# A nanobody against the helical face of a clostridial HEPN protein

The nanobody covered a helical surface on a HEPN domain-containing protein from Clostridia. Glutamates, arginines and lysines lined this surface, interspersed with nonpolar side chains. All structures and binding effects described here were computed, and none was measured.

Target sequence: MSRKLIERRIEKAESTFMEGLRLFEMGYYNGAVNRFYYAAFHGMRAVLATKELDSSKHSGVISLFNRYFIKPGLISKRASKTVTKLFSERSHADYDDFKVFHRAEVEKLKEDVREFLKEIKDVISEQI

Starting nanobody: EVQLVESGGGLVQAGGSLRLFCAASGFTDLFTFMAWLRQAPGKRREWVADIFSLGTTYYADSVKDRFTISRDNAKNTVSLQMNSLKPEDTAIYFCARIDVLTVDLSLPPDEWKAYWGQGTQVTVSS

Folding the sequences together gives this model.
Amino acid sequence: MSRKLIERRIEKAESTFMEGLRLFEMGYYNGAVNRFYYAAFHGMRAVLATKELDSSKHSGVISLFNRYFIKPGLISKRASKTVTKLFSERSHADYDDFKVFHRAEVEKLKEDVREFLKEIKDVISEQI
Amino acid sequence: EVQLVESGGGLVQAGGSLRLFCAASGFTDLFTFMAWLRQAPGKRREWVADIFSLGTTYYADSVKDRFTISRDNAKNTVSLQMNSLKPEDTAIYFCARIDVLTVDLSLPPDEWKAYWGQGTQVTVSS
Repeated sequence: MSRKLIERRIEKAESTFMEGLRLFEMGYYNGAVNRFYYAAFHGMRAVLATKELDSSKHSGVISLFNRYFIKPGLISKRASKTVTKLFSERSHADYDDFKVFHRAEVEKLKEDVREFLKEIKDVISEQI
Repeated sequence: EVQLVESGGGLVQAGGSLRLFCAASGFTDLFTFMAWLRQAPGKRREWVADIFSLGTTYYADSVKDRFTISRDNAKNTVSLQMNSLKPEDTAIYFCARIDVLTVDLSLPPDEWKAYWGQGTQVTVSS
């Protein structure tokens, strides 16, 4: 049962990341940032499910991820920086009417999330 | 070794239907992403549809609502149901396995690092 939940969350992370890639290639950078945040968010929830952890709040998911995976060294501190950046950028993409994301910065975020999801999948493979 | 084999192609009248199959072998990972692409005469390959291992699907606008991609994990097969076929759907159809976390969508599909089948011809007559 928990393995199926983990697999569904990984699939959601990957499909959401693919949506972000498509928006990025179309030049819809605010949308791409949104999709990259949610891709990473679903990735965090997937790895938390390996320890039967969850939260109804985004900040709770991030806090649990840091406590149980970053702090013990199971996932890199670079991943923690990616999560912090994504949370800030998602807020700007959703609520800042004047925020303009440029291709170069979104491309960097794209690659950070790609690397993040690779690490998430590696850690999950070791857990199951 | 990874192998993908397409089947089910043929000649069909406009407005008709056809079902393509892709048999996959040699994959051992749990998180697979499979796609159908097509190459019309004189054109480059274009993406048609994709499906994730647990059933999430996406479609190109040109085929949305006419084509349905599905998979049978027990048989390791992916299929493409094609309805309301048009002459412009005439192409060689390829099954592919693509890694979402390594693909570069800025490249044309024929330059993607992917595992490809040999293709199956679909011809739609007027």

Numbering is sequential along each chain and follows no antibody scheme. In each round, a script made one or more swaps in the best design so far.

## Around target Met18 and Arg22

Round 1 combined F52H and L105D. Binder Phe52, in CDR2, lay against target Glu11, Glu14 and Ser15, while Leu105, in CDR3, covered target Met18, Leu21, Arg22 and Glu25. Predicted binding was greatly diminished. No reliable pose emerged, so lost nonpolar packing was only a plausible cause.

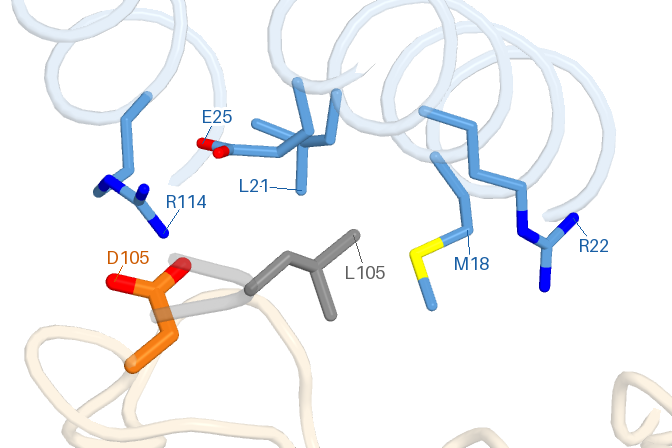
L105D laid onto the earlier pose near target Met18, Leu21, Arg22 and Glu25, with the old side chain gray, the new one orange and target residues blue. Throughout, dashed lines are the polar contacts of just the one model drawn; the description keeps to bonds found in a majority of the models.

Round 2 paired Y58R with L105N. Binder Tyr58, in CDR2, rested on target Arg22, which also belonged to the patch under Leu105. The swaps were expected to leave a weaker binder. Arg58 reached target Met18, Asn105 kept only target Glu25, with a hydrogen bond, and binder Asp50 lost its salt bridge to Arg22. Loosening the hold on that arginine probably hurt.

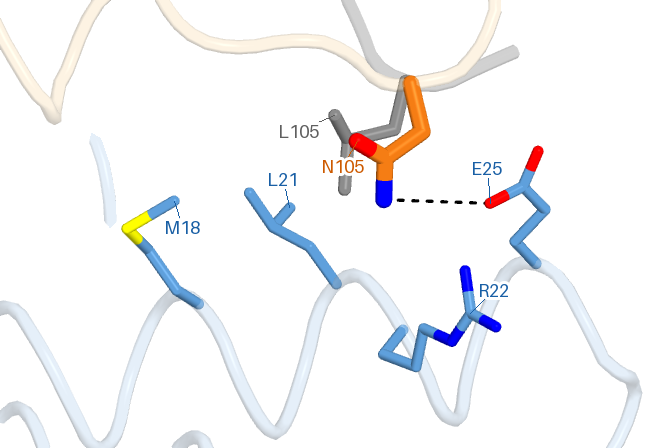
L105N beside target Met18, Leu21, Arg22 and Glu25.

Round 3 introduced Y58E and V100Q, replacing the tyrosine on target Arg22 and a CDR3 valine on target Met18. The pair was predicted to weaken binding severely. The variant could not be placed with confidence, leaving no contacts to explain why, and the starting design stayed.

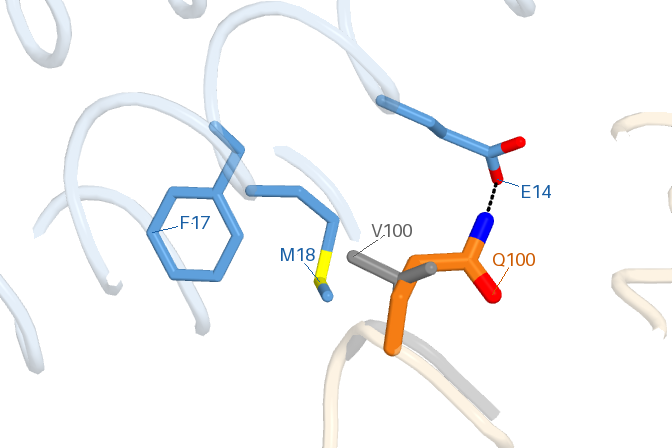
V100Q with target Glu14, Phe17 and Met18.

## The CDR1 edge and the patch near target Leu117

Round 4 brought L30T, M34I and D110E. Binder Leu30, in CDR1, only grazed target Glu7, and binder Met34 and Asp110 had no lasting contact. For predicted binding the set was beneficial, and all three swaps were carried forward. Thr30 still grazed Glu7 and the other two stayed off the target, so the contacts did not explain the gain.

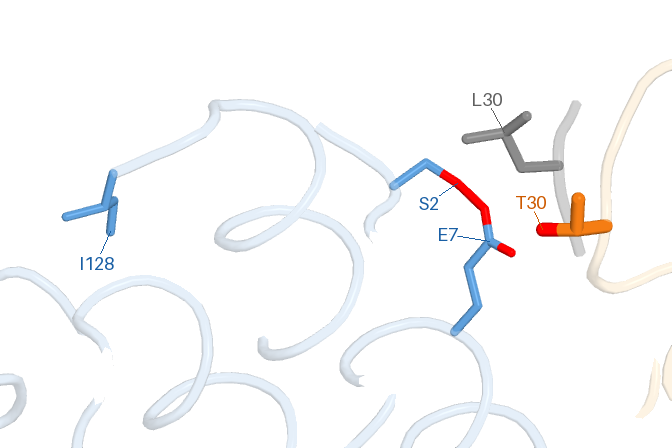
L30T with target Ser2, Glu7 and Ile128.

Round 5 tried G55A and L101F. Binder Gly55 brushed target Glu11, while Leu101, in CDR3, sat among target Phe17, Leu117, Lys118 and Lys121. The modelled variant was less able to bind. Phe101 kept the backbone hydrogen bond to target Arg114 and traded Lys118 for Ala13 and Glu14. Ala55 made no stable contact, and binder Phe31 left target Glu7. Extra bulk at either site may have disturbed the fit.

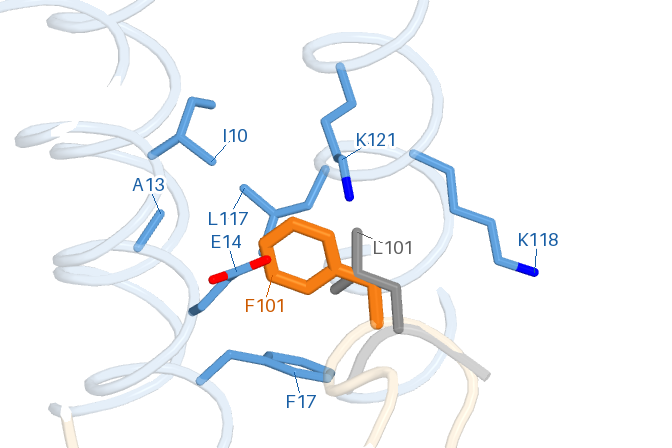
L101F among target Ala13, Glu14, Phe17, Leu117 and Lys121.

## CDR2 along target Glu11 to Glu19

Round 6 examined F52I, L54E and L105I. Binder Leu54 lay across target Glu7, Arg8 and Glu11, with Phe52 alongside and Leu105 over the target's Leu21 patch. Computed binding fell steeply, with no dependable pose. A glutamate facing two target glutamates may have been repelled, but its effect could not be separated from those of the isoleucines.

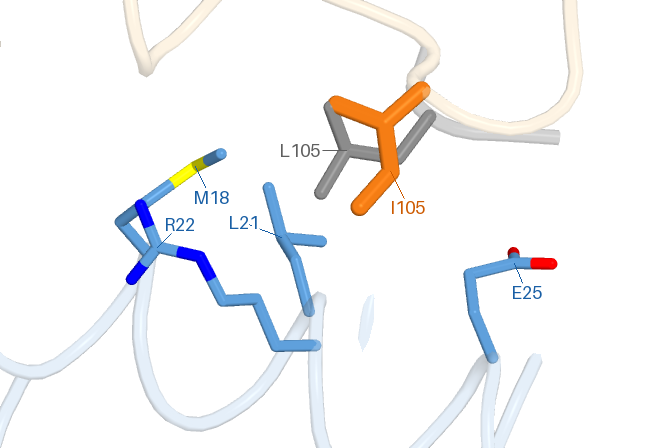
L105I with target Met18, Leu21, Arg22 and Glu25.

Round 7 made S53L and Y58H. Binder Ser53 hydrogen-bonded to target Glu11, and Tyr58 now touched target Ser15 and hydrogen-bonded to Glu19. Swapping in the pair gave a stronger predicted binder, and both were kept. His58 preserved the tyrosine's contacts, Leu53 only skimmed Glu11, and binder Phe31 lost its packing on target Glu7. Nothing in these contacts accounted for the improvement.

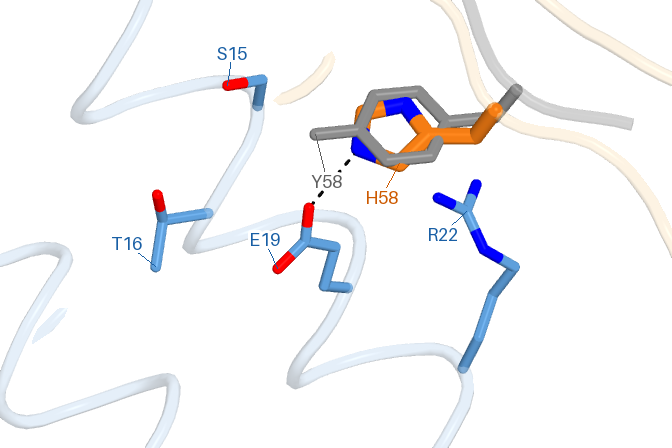
Y58H beside target Ser15, Glu19 and Arg22.

Round 8 combined F52I and L54Q, at binder residues that together spanned target Glu7 to Ser15. They were predicted to weaken binding greatly. Ile52 retained only Ser15, Gln54 lost steady contact, and binder Gly55 and Thr56 lost their hydrogen bonds to target Glu11. The original nonpolar pair probably held the loop where those bonds could form.

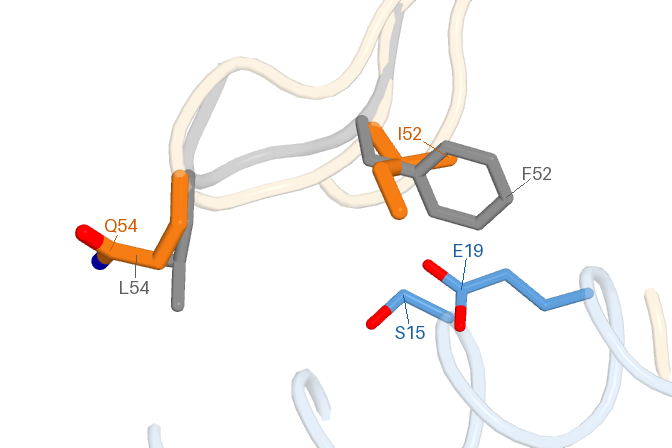
L54Q and F52I near target Ser15 and Glu19, with the old binder laid onto the new pose.

## CDR3 at target Leu21 and Glu25

Round 9 tested L105D alone, removing the leucine from target Leu21, Arg22 and Glu25. The swap was highly detrimental to predicted binding. Asp105 instead formed salt bridges with target Lys110 and Arg114, close to the like charge of Glu111. Those ion pairs apparently could not replace the leucine's packing.

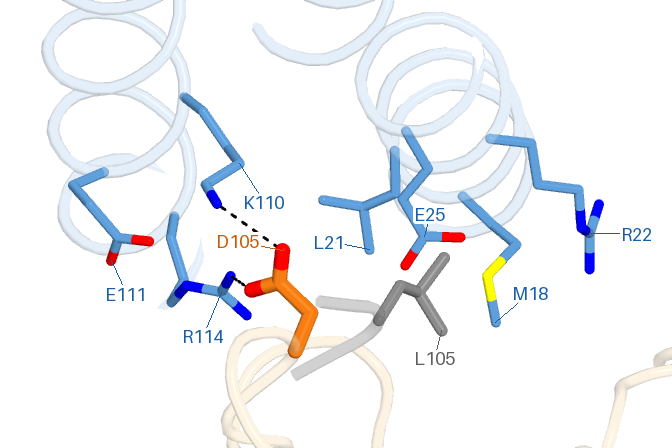
L105D with target Leu21, Glu25, Lys110, Glu111 and Arg114.

Round 10 joined H58Y to L105R, changing the histidine on target Ser15 and Glu19 and the same leucine. The variant was expected to bind less well. Tyr58 added a hydrogen bond to the Ser15 backbone. Arg105 kept target Leu21 and formed a salt bridge with Glu25, but lost Arg22. Its long side chain may have only partly mimicked leucine, though neither swap was isolated.

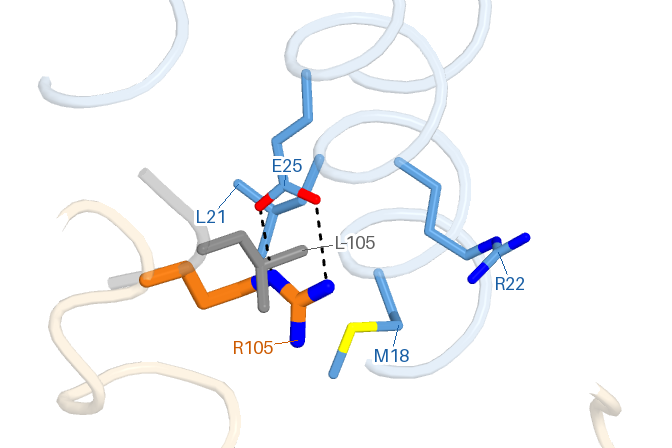
L105R beside target Met18, Leu21, Arg22 and Glu25.

## CDR1 and CDR3 around target Glu14

Round 11 examined T30L, a reversion at a binder threonine that by then had no stable contact. Predicted binding was enhanced, making this the best design so far. Leu30 settled on target Glu7 and Ile10, and binder Phe31 gained packing on Ile10 and Glu14, plus a backbone hydrogen bond to Glu14. Binder Leu101 gave up target Phe17. Leucine seemed to seat CDR1 in this background, which suggested that round 4 may have owed its gain to the other swaps.

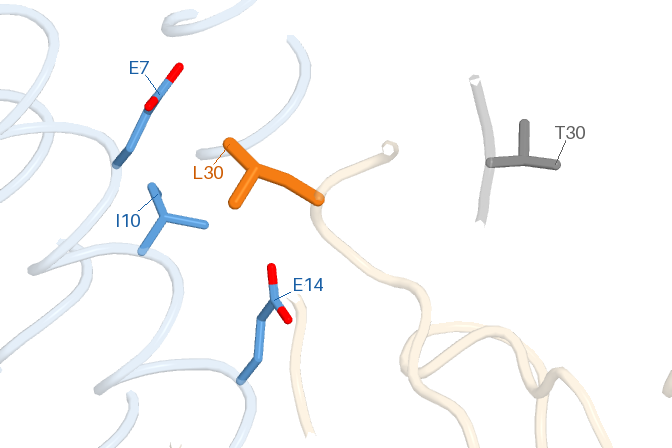
T30L near target Glu7, Ile10 and Glu14, with the old binder laid onto the new pose.

Round 12 made L30V, F33Y and S106T. Binder Leu30 touched target Glu7 and Ile10, Phe33 lay on target Met18, and Ser106 grazed target Glu25. The swaps left a weaker predicted binder. Tyr33 kept Met18 and Thr106 reached target Phe24, but Val30 disengaged and binder Phe31 lost its recent gains. Valine was perhaps too short to anchor the loop.

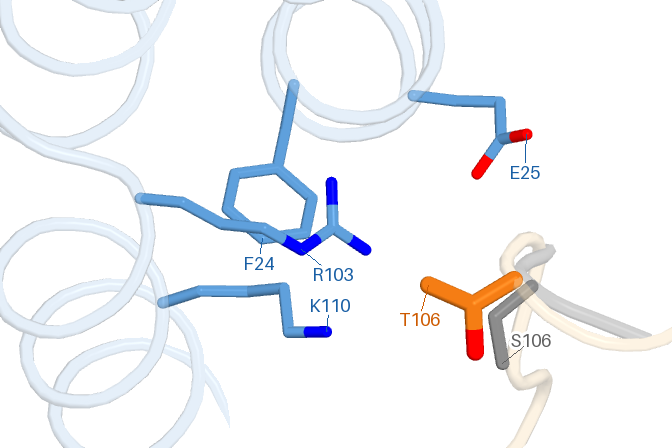
S106T with target Phe24, Glu25, Arg103 and Lys110.

Round 13 introduced V100R and L101D. Binder Val100 touched target Glu14 and Met18, and Leu101 touched target Leu117, Lys118 and Lys121. The pair was predicted to weaken binding sharply. Arg100 formed a salt bridge with Glu14 and Asp101 with Lys121, but each also approached the other's partner, a like charge. Repulsion and lost packing, including some in CDR1, probably outweighed the bridges.

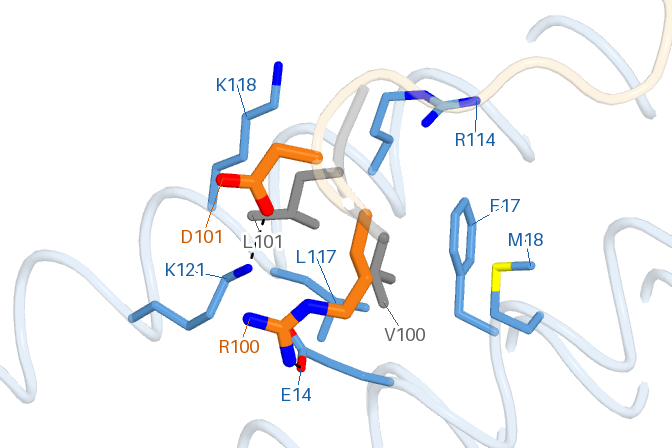
L101D and V100R among target Glu14, Met18, Arg114, Lys118 and Lys121.

## The target helix from Glu7 to Arg22

Round 14 paired L30S, at the leucine on target Glu7 and Ile10, with H58L, at the histidine on target Ser15, Glu19 and Arg22. For modelled binding this was detrimental. The pose shifted, leaving Ser30 just touching target Glu11 and Leu58 on target Arg22 and Leu23. Losing both the CDR1 anchor and the hydrogen bond to Glu19 may have let the binder slide.

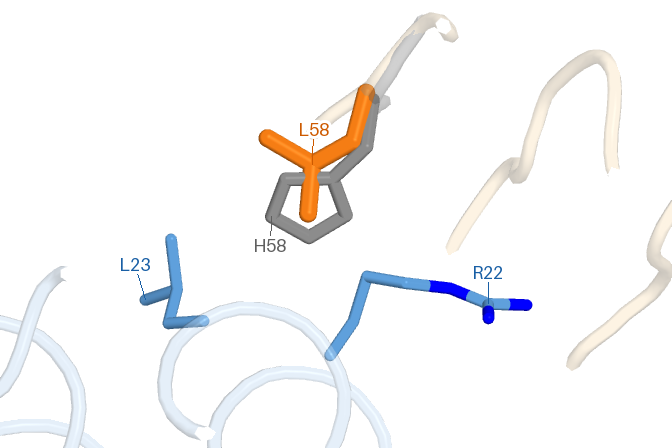
H58L near target Arg22 and Leu23, with the old binder laid onto the new pose.

Round 15 combined F52Y, T56N and L105V. Binder Phe52 and Leu105 both met target Met18, and Thr56 hydrogen-bonded to target Glu11 through backbone and side chain. The variant was expected to be far less able to bind. Although each swap was chemically modest, no trustworthy pose remained to show which mattered.

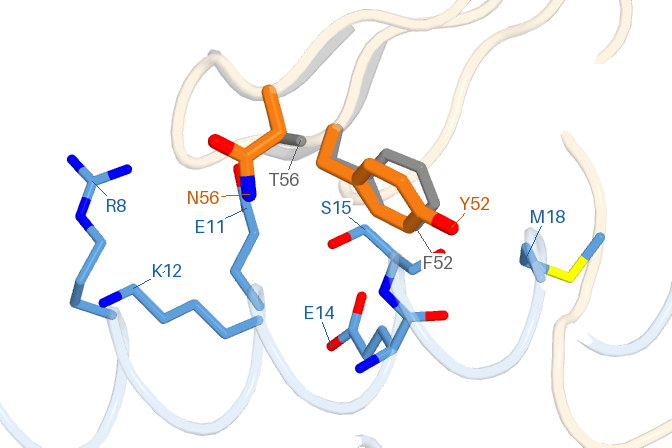
F52Y and T56N laid onto the earlier pose near target Glu11, Glu14, Ser15 and Met18.

Round 16 examined T56Q and H58Q, at the binder's hydrogen-bonding partners for target Glu11 and Glu19. Computed binding was greatly diminished. The glutamines bonded to target Ser15 and Arg22 instead, and CDR1 lost packing on target Glu7 and Ile10. Polarity alone seemed insufficient without matching length and shape.

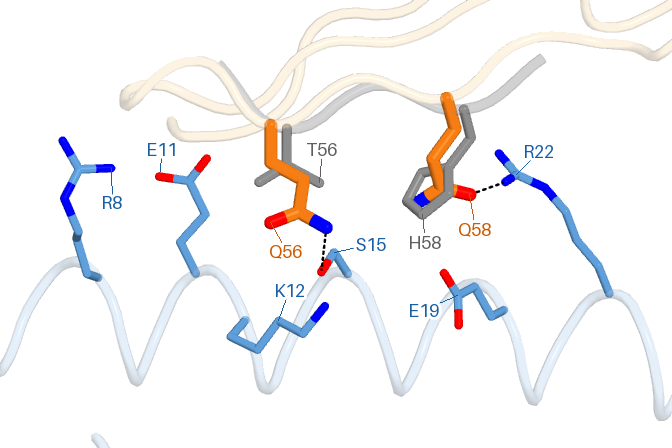
T56Q and H58Q with target Glu11, Ser15, Glu19 and Arg22.

Round 17 tried L53S and W112F. Binder Leu53 bonded to target Glu11 through its backbone, and binder Trp112 had no persistent contact. The swaps left an about equally good predicted binder and were not adopted. Ser53 added a side-chain hydrogen bond to Glu11, possibly offset by lost CDR1 contacts with target Ile10 and Glu14.

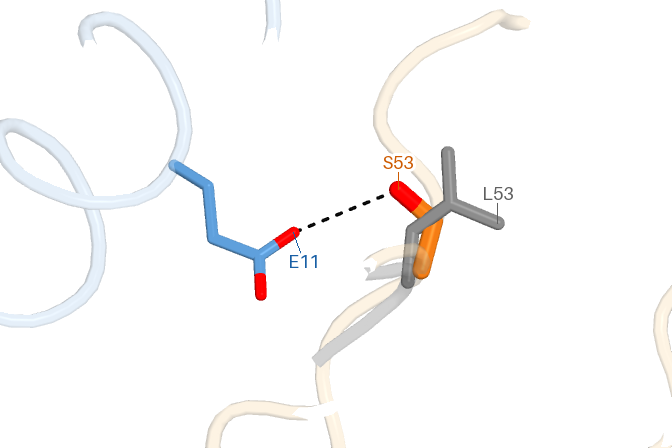
L53S beside target Glu11.

Round 18 tested F52S alone, removing the ring from target Glu11, Glu14, Ser15 and Met18. It was predicted to weaken binding severely. Ser52 scarcely reached Ser15, and binder Leu53 and Leu54 lost their backbone bonds to Glu11. The ring likely supplied packing and also positioned the rest of CDR2.

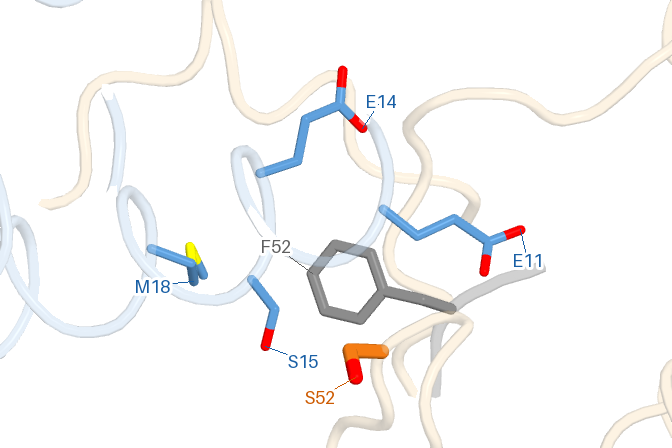
F52S with target Glu11, Glu14, Ser15 and Met18.

## The interface as a whole

The best design came from round 11 and was predicted to bind far better than the start. It carried M34I, S53L, Y58H and D110E, with Leu30 restored. None of those four swaps was tested alone.

Final nanobody: EVQLVESGGGLVQAGGSLRLFCAASGFTDLFTFIAWLRQAPGKRREWVADIFLLGTTHYADSVKDRFTISRDNAKNTVSLQMNSLKPEDTAIYFCARIDVLTVDLSLPPEEWKAYWGQGTQVTVSS

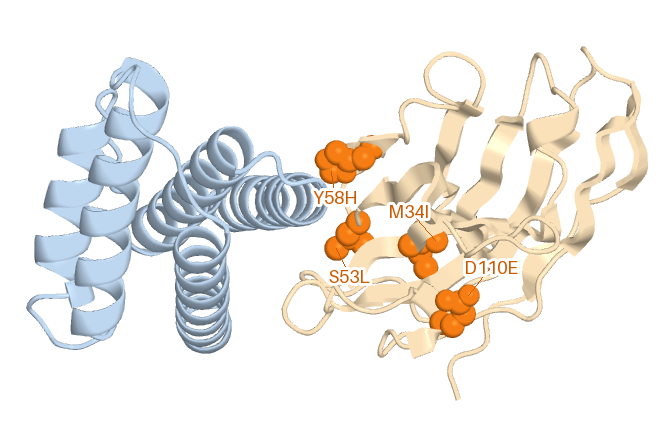
The final complex, with the target pale blue, the binder pale orange and side chains that differ from the start as orange spheres.

Despite the target's many charges, the predictions favored nonpolar anchors. The clearest were the binder's aromatic Phe52 over target Glu11 to Met18, Leu105 on the target's Leu21 patch, and Leu30 against target Glu7 and Ile10. Combined swaps also supported, less directly, keeping aliphatic side chains at binder positions 54, 100 and 101.

The favored polar contacts were hydrogen bonds from the CDR2 backbone and Thr56 to target Glu11, from His58 to target Glu19 and from the CDR3 backbone to target Arg114, along with binder Asp50's salt bridge to target Arg22. The predictions argued against shrinking the anchors, putting glutamine at both binder positions 56 and 58, or trading nonpolar packing for charge, even where a new salt bridge formed.